# Reading a binder interface on NrdR, mutation by mutation

Target, the transcriptional repressor NrdR from *Cupriavidus necator* (possibly one domain of it): MKCPFCGHSNTQVLDTRMSEDGDAVRRRRRCEACDRRFTTYERIELFFPAIVKKNGSRVDYTRAKLKDSMRLALRKRPVSAEAIDEAITRIEEKLLALGEKEIPSSQVGELVMRELRKLDKIAYIRFASVYRSFEDVSEFRDVLDEFAASTPRKG

Starting design, an 83-residue minibinder: SDDEEVIEKILELLIEMFENGKGSVKELIKFLRKAVKKYSISDEFIKKLKEKLREEAKKTPDEEFADFLYDAALVLSIYMFEF

Computed backbone of the complex, before any changes:
């Protein structure tokens, strides 16, 4: 570990402790060159797959974005914040279990719909109806019909 | 900035839609899909727009208008910017 004060490449670990939540290792370190002390933290880095949108762009998965979307879908519905968090945890477990570097956004949407169906049927219907309208093949045909509609027709 | 000008224009159009009785979720989806394509809207733009919609929804005493703005936020959340 490089010393933040003098740049020396070797530092000695003096103390190692686990955080209260068990999610980080706190280490007290001393530089072998300048003798200054500092603290480092080591965390498990969970590698969620990147989300590939339909336009081909890649975005990072974040819990906050998923939670925001589910809270909007469940607005005014009788579903506790705990139930929402538990549902998100189940989605994250499935994302991690895939072991993929990236997944299509549609796969995340399907996981969300599965959880919403368990939580509240009305929220599920709202989410699914919006989701399907963006994937509707008839939108593509409507665009094609617009180009064709420049020529008048007699019945 | 150009983003704020476009956001205000989109908000004005949404208000007009609601006032003219065209505030159904189906009409919202149709409008927002076209707006996203027309303006080549980025994820950062959508985040700003959602923030603005929520701000306006909190200000208004009209519960139906607030519901409409939150529905718009949900539509934006689903397809362009939250997954």
């Amino acid at each position: 570990m490089k010393c933040p004060f003098c740049g020396h490449s070797n530092t000695q670990v003096l103390d190692t402790r686990m955080s209260e939540d068990g999610d980080a290792v706190r280490r007290r370190r001393r530089c072998e060159a300048c003798d200054r002390r500092f603290t480092t933290y080591e965390r498990i880095e969970l590698f969620f797959p990147a989300i590939v949108k339909k336009n081909g762009s890649r975005v990072d998965y974040t819990r906050a974005k998923l939670k925001d979307s589910m809270r909007l879908a469940l607005r005014k519905r009788p579903v506790s914040a705990e139930a929402i968090d538990e549902a998100i945890t189940r989605i994250e477990e499935k994302l991690l279990a895939l072991g993929e570097k990236e997944i299509p956004s549609s796969q995340v949407g399907e996981l969300v719909m599965r959880e919403l169906r368990k939580l509240d049927k009305i929220a599920y219907i709202r989410f699914a109806s919006v989701y399907r309208s963006f994937e509707d093949v008839s939108e593509f045909r409507d665009v094609l019909d617009e180009f064709a509609a420049s020529t008048p027709r007699k019945g | 900035s150009d983003d704020e000008e476009v956001i205000e224009k989109i908000l004005e159009l949404l208000i007009e839609m609601f006032e003219n009785g065209k505030g159904s979720v189906k009409e919202l989806i149709k409008f927002l899909r076209k707006a996203v394509k027309k303006y080549s809207i980025s994820d950062e733009f959508i985040k700003k727009l959602k923030e603005k919609l929520r701000e306006e929804a909190k200000k208004t005493p009209d519960e139906e208008f607030a519901d409409f703005l939150y529905d718009a936020a949900l539509v934006l959340s689903i397809y362009m910017f939250e997954f």

## The site

The target offers two kinds of surface. One is charged: K53, K54, K65, R75, K76 and R126 are positive, and D68 is negative. The other is largely nonpolar: L72, V108, F127, V130, Y131 and F134.

In the starting design, the binder's helix 4 does most of the work. Its E63, D67 and D71 form salt bridges with the target's K76, R75 and R126, while I78 and Y79 pack against the nonpolar patch. Helix 3 pairs D43 with the target's K53, and K50 and R54 with D68. Helix 2 adds I29 and R33, both against F134.

Structures and outcomes alike are computed: a model's judgement of the interface, not a laboratory test, settles each comparison, and whether any design really binds is unknown.

## Y79->F + M80->D

What if two neighbors near the end of helix 4 change, one losing a hydroxyl and the other gaining a charge? Predicted affinity stays about level, so the current lead is kept. F79 still packs on the target's F134, as Y79 did. D80 keeps the backbone hydrogen bond to K53 and adds salt bridges with K53 and K65. The binder also shifts in its predicted position, and the contacts don't show why the new charge pairs bring no net gain.

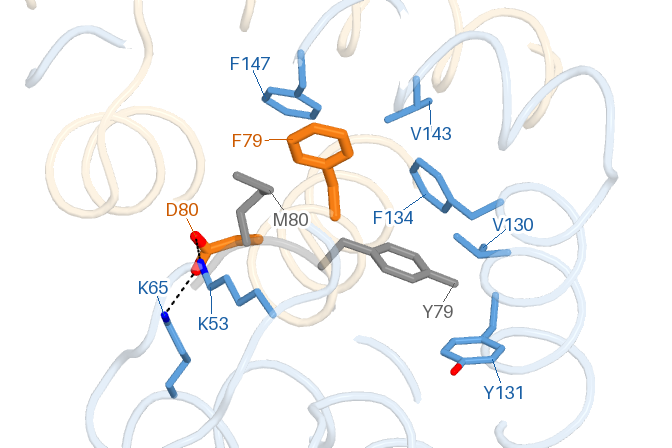
Close-up of Y79->F and M80->D with target residues K53, K65, V130, Y131, F134, V143 and F147; the old side chain is gray, the new one orange and the target's residues blue. Only one of the repeated predictions is pictured each time, with dashes for its possible hydrogen bonds; the text counts only contacts that most of the models share.

## R33->L + I78->Q

Can helix 2 give up the charge at R33 while helix 4 takes a polar side chain at I78? By the model, this variant is far less likely to bind, and the lead stands. R33 had packed on F134, and I78 on F127, V130 and Y131. The variant's placement is too uncertain for its new contacts to be read. Polar glutamine is probably a poor match for that nonpolar patch, though the pair does not isolate it.

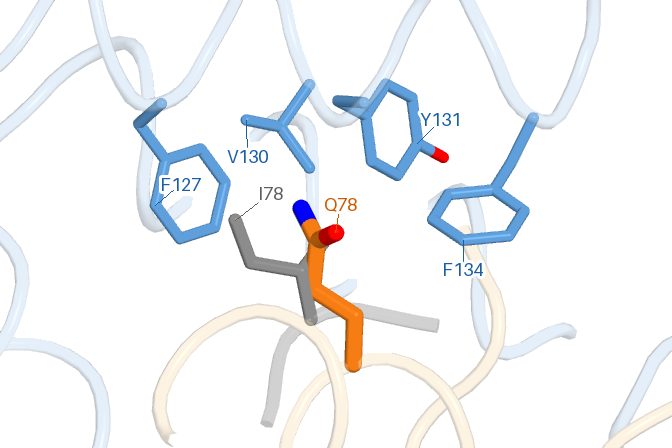
Close-up of I78->Q, the variant laid onto the earlier design's pose, with target residues F127, V130, Y131 and F134.

## D43->S + F83->V

What follows when helix 3 loses an acid and the last residue becomes smaller? The mutations are predicted to destabilize the complex, and the lead is unchanged. D43 had a salt bridge with the target's K53; S43 only comes near K65. V83 packs on F134, and F81 gains packing on I51, but the backbone hydrogen bond from M80 to K53 disappears. A likely reason is that serine has no charge to offer K53.

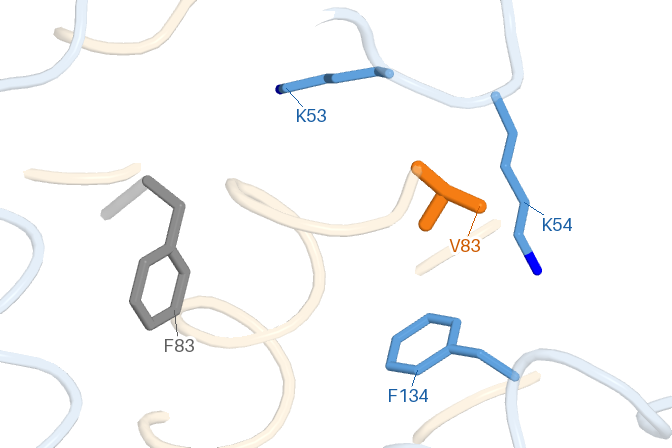
Close-up of F83->V, the old binder laid onto the new pose, with target residues K53, K54 and F134.

## E63->K + Y79->V

How does helix 4 fare with its charge reversed at 63 and its ring removed at 79? This variant is less likely to bind, by the model, so it is not carried forward. E63 had a salt bridge with the target's K76, while K63 settles on nothing. V79 still packs on F134, and D43 gains a salt bridge with K65. Lysine shares K76's positive charge and cannot replace the lost pair, which may explain the fall.

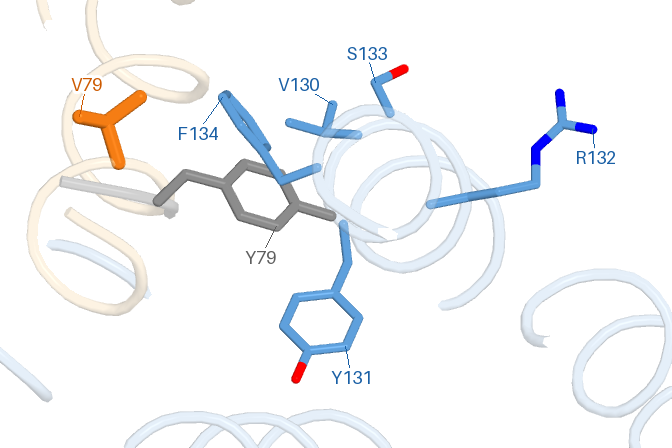
Close-up of Y79->V with target residues V130, Y131, R132, S133 and F134.

## I29->T + R54->K

What do a smaller, more polar residue on helix 2 and a swap of one positive residue for another on helix 3 achieve together? Predicted affinity rises, and this variant becomes the current lead. T29 packs on S133 and F134, where I29 packed on V130 and F134. K54 keeps the salt bridge with the target's D68 and adds packing on L72. Lysine preserves the charge D68 calls for, but the two mutations share any credit.

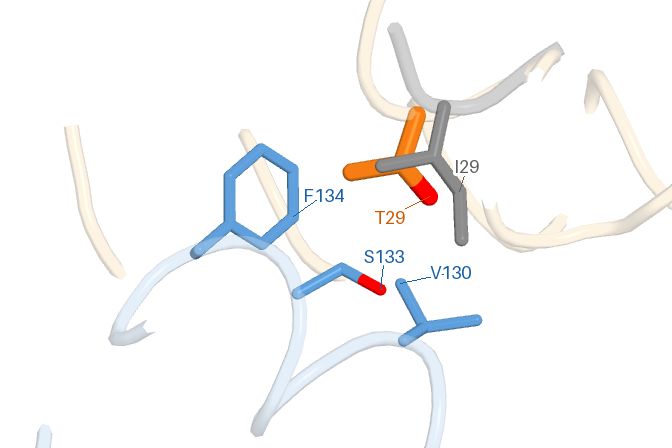
Close-up of I29->T with target residues V130, S133 and F134.

## K30->R + I78->L

Does it matter which nonpolar side chain fills position 78, with a like-charged swap at K30 alongside? The model predicts a large loss, and the lead remains. Position 30, on helix 2, has no lasting contact before or after. In this lead I78 packs on F127, V130, Y131 and F134; L78 keeps only F127 and V130. The reduced packing may contribute, but it hardly explains so large a drop.

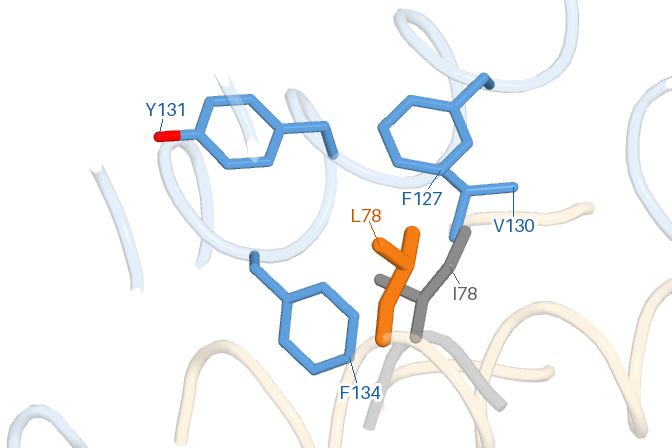
Close-up of I78->L with target residues F127, V130, Y131 and F134.

## L53->T + F81->W

Is a larger aromatic ring useful at 81, when L53 on helix 3 also turns polar? The model sees no clear change, and the lead stays. Position 53 touches nothing on the target either way. F81 packed on L66 and V108, with a backbone hydrogen bond to S105. W81 loses that bond but packs on I51, Y61, K65, L66 and V108. The binder's E51 also ends up near D68, another acid, so gains and losses may roughly cancel.

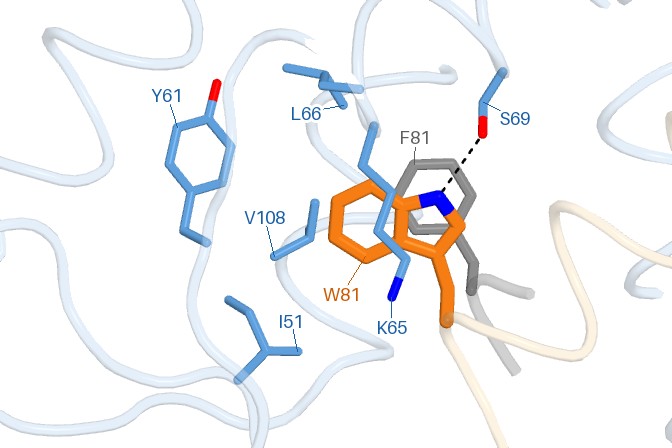
Close-up of F81->W with target residues I51, Y61, K65, L66, S69 and V108.

## D43->L + F83->L

Could leucine serve at both 43 and 83? The complex is predicted to be less stable, and the lead is kept. D43's salt bridge with the target's K53 is gone, and L43 merely approaches V59. L83 still packs on K54 and F134, keeps its backbone hydrogen bond to N55 and adds one to K53. F81 gains packing on I51. With so much retained at 83, the missing charge beside K53 is the likelier cause.

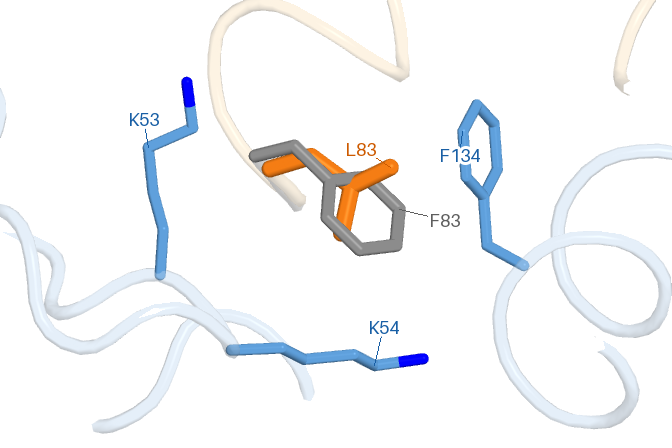
Close-up of F83->L with target residues K53, K54 and F134.

## E82->V + F83->Q

What if the chain's last two residues trade character, the acid becoming nonpolar and the ring becoming polar? This is a predicted gain, and the variant becomes the current lead. E82 had hydrogen bonds and packing with S105 and Y131, plus a backbone pairing with the target's K54. V82 packs on Y131 and F134, while Q83 takes up the backbone pairing with K54 and adds a backbone hydrogen bond to S105. F83's packing on K54 and F134 is lost, as are contacts from V25, T29 and the binder's K54; V75 and F81 gain some. Nonpolar valine plausibly suits Y131 and F134, though the pair shares the result.

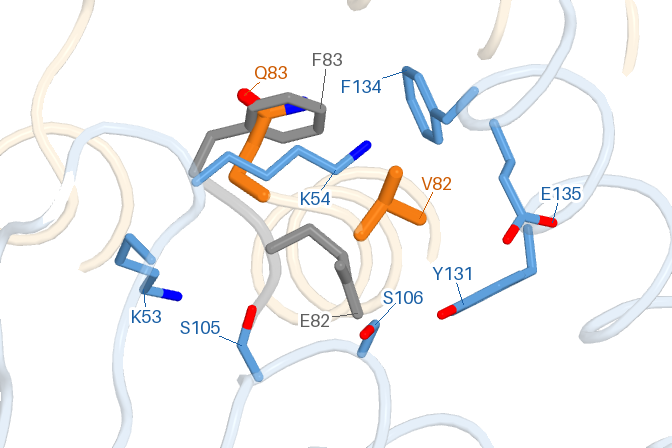
Close-up of E82->V and F83->Q with target residues K53, K54, S105, S106, Y131, F134 and E135.

## V25->L + K26->R + M80->L + F81->W

What do four mutations do at once, two on helix 2 and two on helix 4? The variant is more likely to bind, by the model, and takes over as the current lead. L25 packs on R126 and V130, which V25 only grazed. R26 touches nothing, like K26, and L80 keeps the backbone hydrogen bond to K53. W81 packs on K65, V108, G109 and F127 and hydrogen-bonds to S69, but gives up F81's backbone bonds to S105 and S106. Leucine's larger nonpolar side chain may help at 25, yet nothing here separates the four.

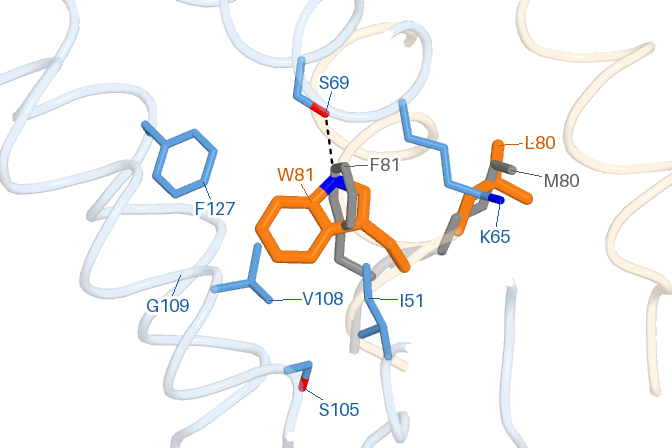
Close-up of F81->W and M80->L, the old binder laid onto the new pose, with target residues I51, K65, S69, S105, V108, G109 and F127.

## D71->G + L80->Y

Can helix 4 do without its acid at 71 if position 80 gains a ring? Predicted affinity falls, and the lead holds. D71 had a salt bridge with the target's R126, and G71 has no lasting contact. Y80 keeps the backbone hydrogen bond to K53 and packs on K65, but W81 loses its own packing there. Glycine has no side chain to answer R126's charge, a probable cause of the fall.

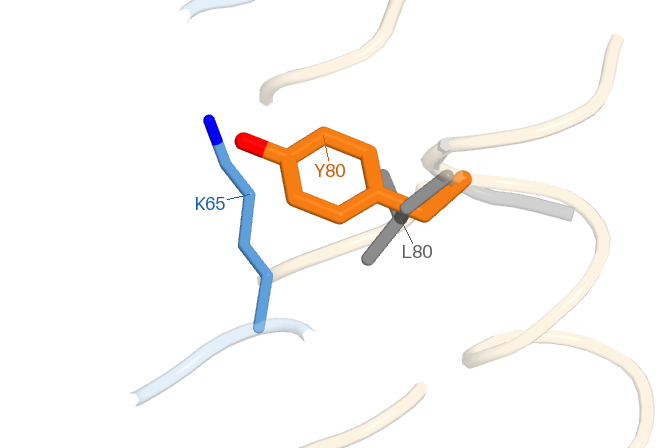
Close-up of L80->Y with target residue K65.

## D43->N + I78->L

Is a polar but uncharged residue enough at 43, with leucine again at 78? The model expects weaker binding, so the lead is unchanged. N43 barely reaches the target's K53, and the salt bridge is gone. L78 packs on F127, V130, F134 and also Y131. Contacts from K50, K54 and S77 to D68 or L72 drop out. Since packing at 78 holds up, asparagine's lack of charge is the more likely weakness.

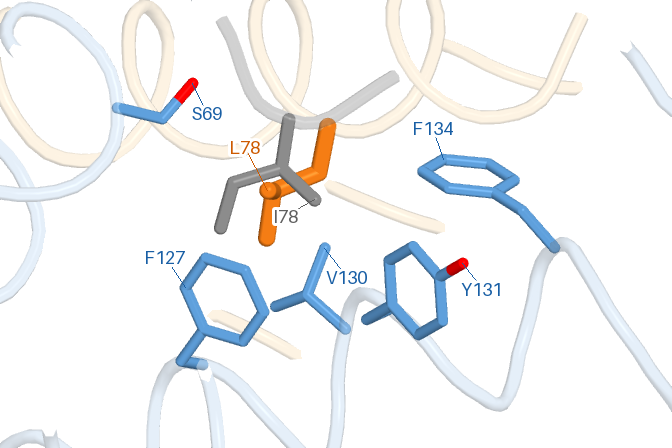
Close-up of I78->L with target residues S69, F127, V130, Y131 and F134.

## K30->N + I78->H

How does a polar ring do at 78, alongside a lost charge at 30? The pair is predicted to destabilize the complex, and the lead stays. K30 only skirted the target's D145, and N30 has no steady contact. H78 packs on F127, V130 and Y131 but no longer on F134, and S77 loses its hydrogen bonds to D68 and to the backbone of S69. Histidine's polarity may suit this nonpolar patch poorly.

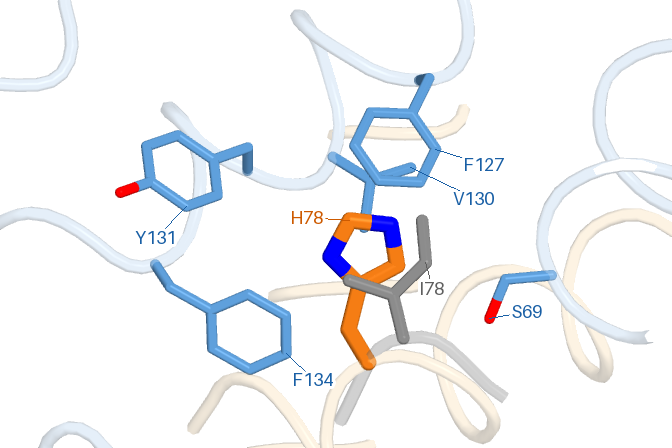
Close-up of I78->H with target residues S69, F127, V130, Y131 and F134.

## R33->W + Y70->W

Can tryptophan stand in on both helix 2 and helix 4? Predicted affinity is essentially unchanged, and the lead is retained. R33 packed on F134 and hydrogen-bonded to the backbone of S133; W33 packs on F134 and V137. W70 keeps Y70's packing on R75 and adds L72. Elsewhere, L80 loses its backbone bond to K53 and V82 its packing on F134. Added aromatic packing may be offset by these losses.

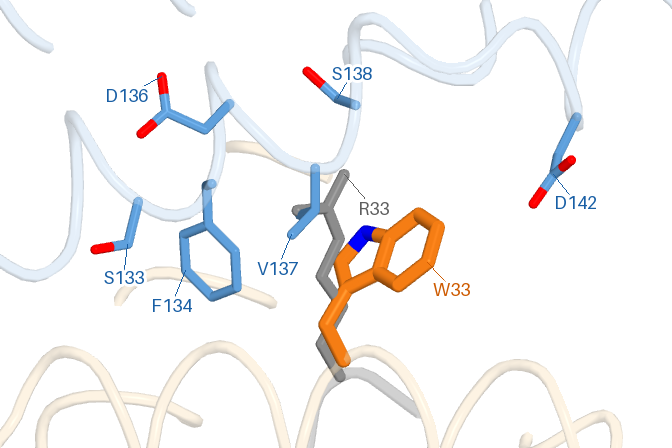
Close-up of R33->W with target residues S133, F134, D136, V137, S138 and D142.

## S77->H + V82->R

What happens when two snug positions on helix 4 receive larger, more polar side chains? The model predicts a large loss, and the lead stands. S77 hydrogen-bonded to D68 and S69; H77 keeps S69 and packs on L72 but loses D68. R82 still packs on Y131 and F134, but the backbone pairing with the target's K54 is gone. Arginine also brings a positive charge close to that lysine, a plausible part of the problem.

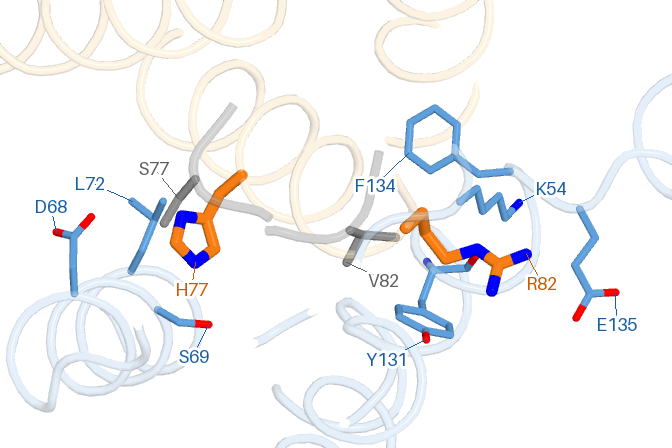
Close-up of V82->R and S77->H with target residues K54, D68, S69, L72, Y131, F134 and E135.

## E8->Q + I78->L

Does leucine at 78 matter when its partner mutation lies on helix 1, away from the target? The model finds the variant about equal to the lead, which is kept. Neither E8 nor Q8 makes a steady contact. L78 packs on F127, V130 and F134, exactly as I78 does. These similar nonpolar side chains seem interchangeable here, even with L80's backbone bond to K53 lost.

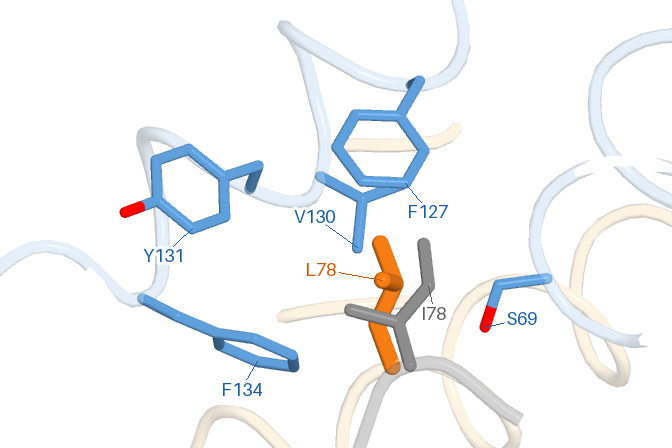
Close-up of I78->L with target residues S69, F127, V130, Y131 and F134.

## K54->Y + A66->Q + Y70->D + V82->L

What if helix 3 gives up a lysine while helix 4 changes at three places? Binding is predicted to be far less likely, and the lead is not replaced. Y54 hydrogen-bonds to D68 and R71 and still packs on L72, but the salt bridge with D68 is lost. Q66 makes only marginal contact, as A66 did. D70 gains a salt bridge with R75, while E63 loses its own with K76. L82 packs on V108, F127 and Y131 without the backbone pairing to the target's K54. The whole binder shifts, so no single mutation can be blamed.

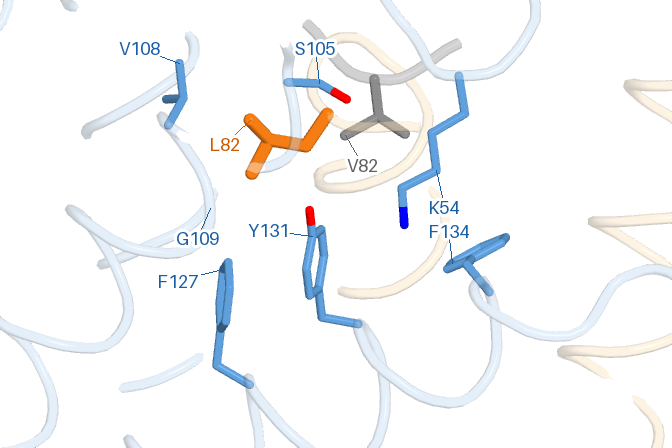
Close-up of V82->L with target residues K54, S105, V108, G109, F127, Y131 and F134.

## The final design

The best design is the lead set by V25->L + K26->R + M80->L + F81->W, which also carries I29->T, R54->K, E82->V and F83->Q. It is predicted to be far more likely to bind than the starting design.

Final design: SDDEEVIEKILELLIEMFENGKGSLRELTKFLRKAVKKYSISDEFIKKLKEKLKEEAKKTPDEEFADFLYDAALVLSIYLWVQ

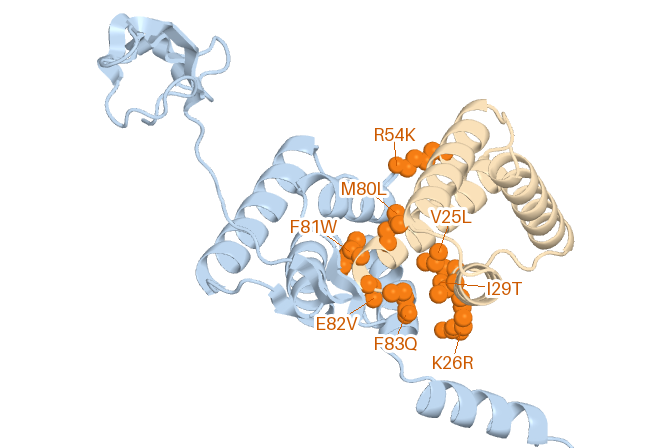
The whole final complex, with the target pale blue, the binder pale orange and the side chains that differ from the start shown as orange spheres.

## What this target wants from a binder

The predictions favor charges that answer the target's own. Position 43 is the most consistent case: serine, leucine and asparagine each replaced the aspartate beside K53, and each variant fell, though always with a partner mutation. Acids at 63 and 71, facing K76 and R126, look valuable on thinner evidence. Facing D68, a positive residue at 54 is favored, with lysine present in a gain.

The patch formed by F127, V130, Y131 and F134 favors nonpolar side chains. At 78, isoleucine is the safe choice. Leucine ranges from level to far worse depending on its company, and variants with glutamine or histidine fell. Valine at 82 belongs to a gain, whereas arginine and leucine there appeared in large losses. Position 79 tolerates phenylalanine in place of tyrosine, and 33 and 70 appear to accept tryptophan.

Some positions stay open. Tryptophan at 81 was level in one setting and part of a gain in another. Position 80 keeps its backbone contact with several side chains, so its identity may matter less. Glutamine at 83 came with a gain, but valine and leucine were tried there only alongside the loss of D43.

What the predictions advise against is removing an acid that faces a lysine or arginine, placing a positive charge near K54 or K76, and putting polar groups against the nonpolar patch.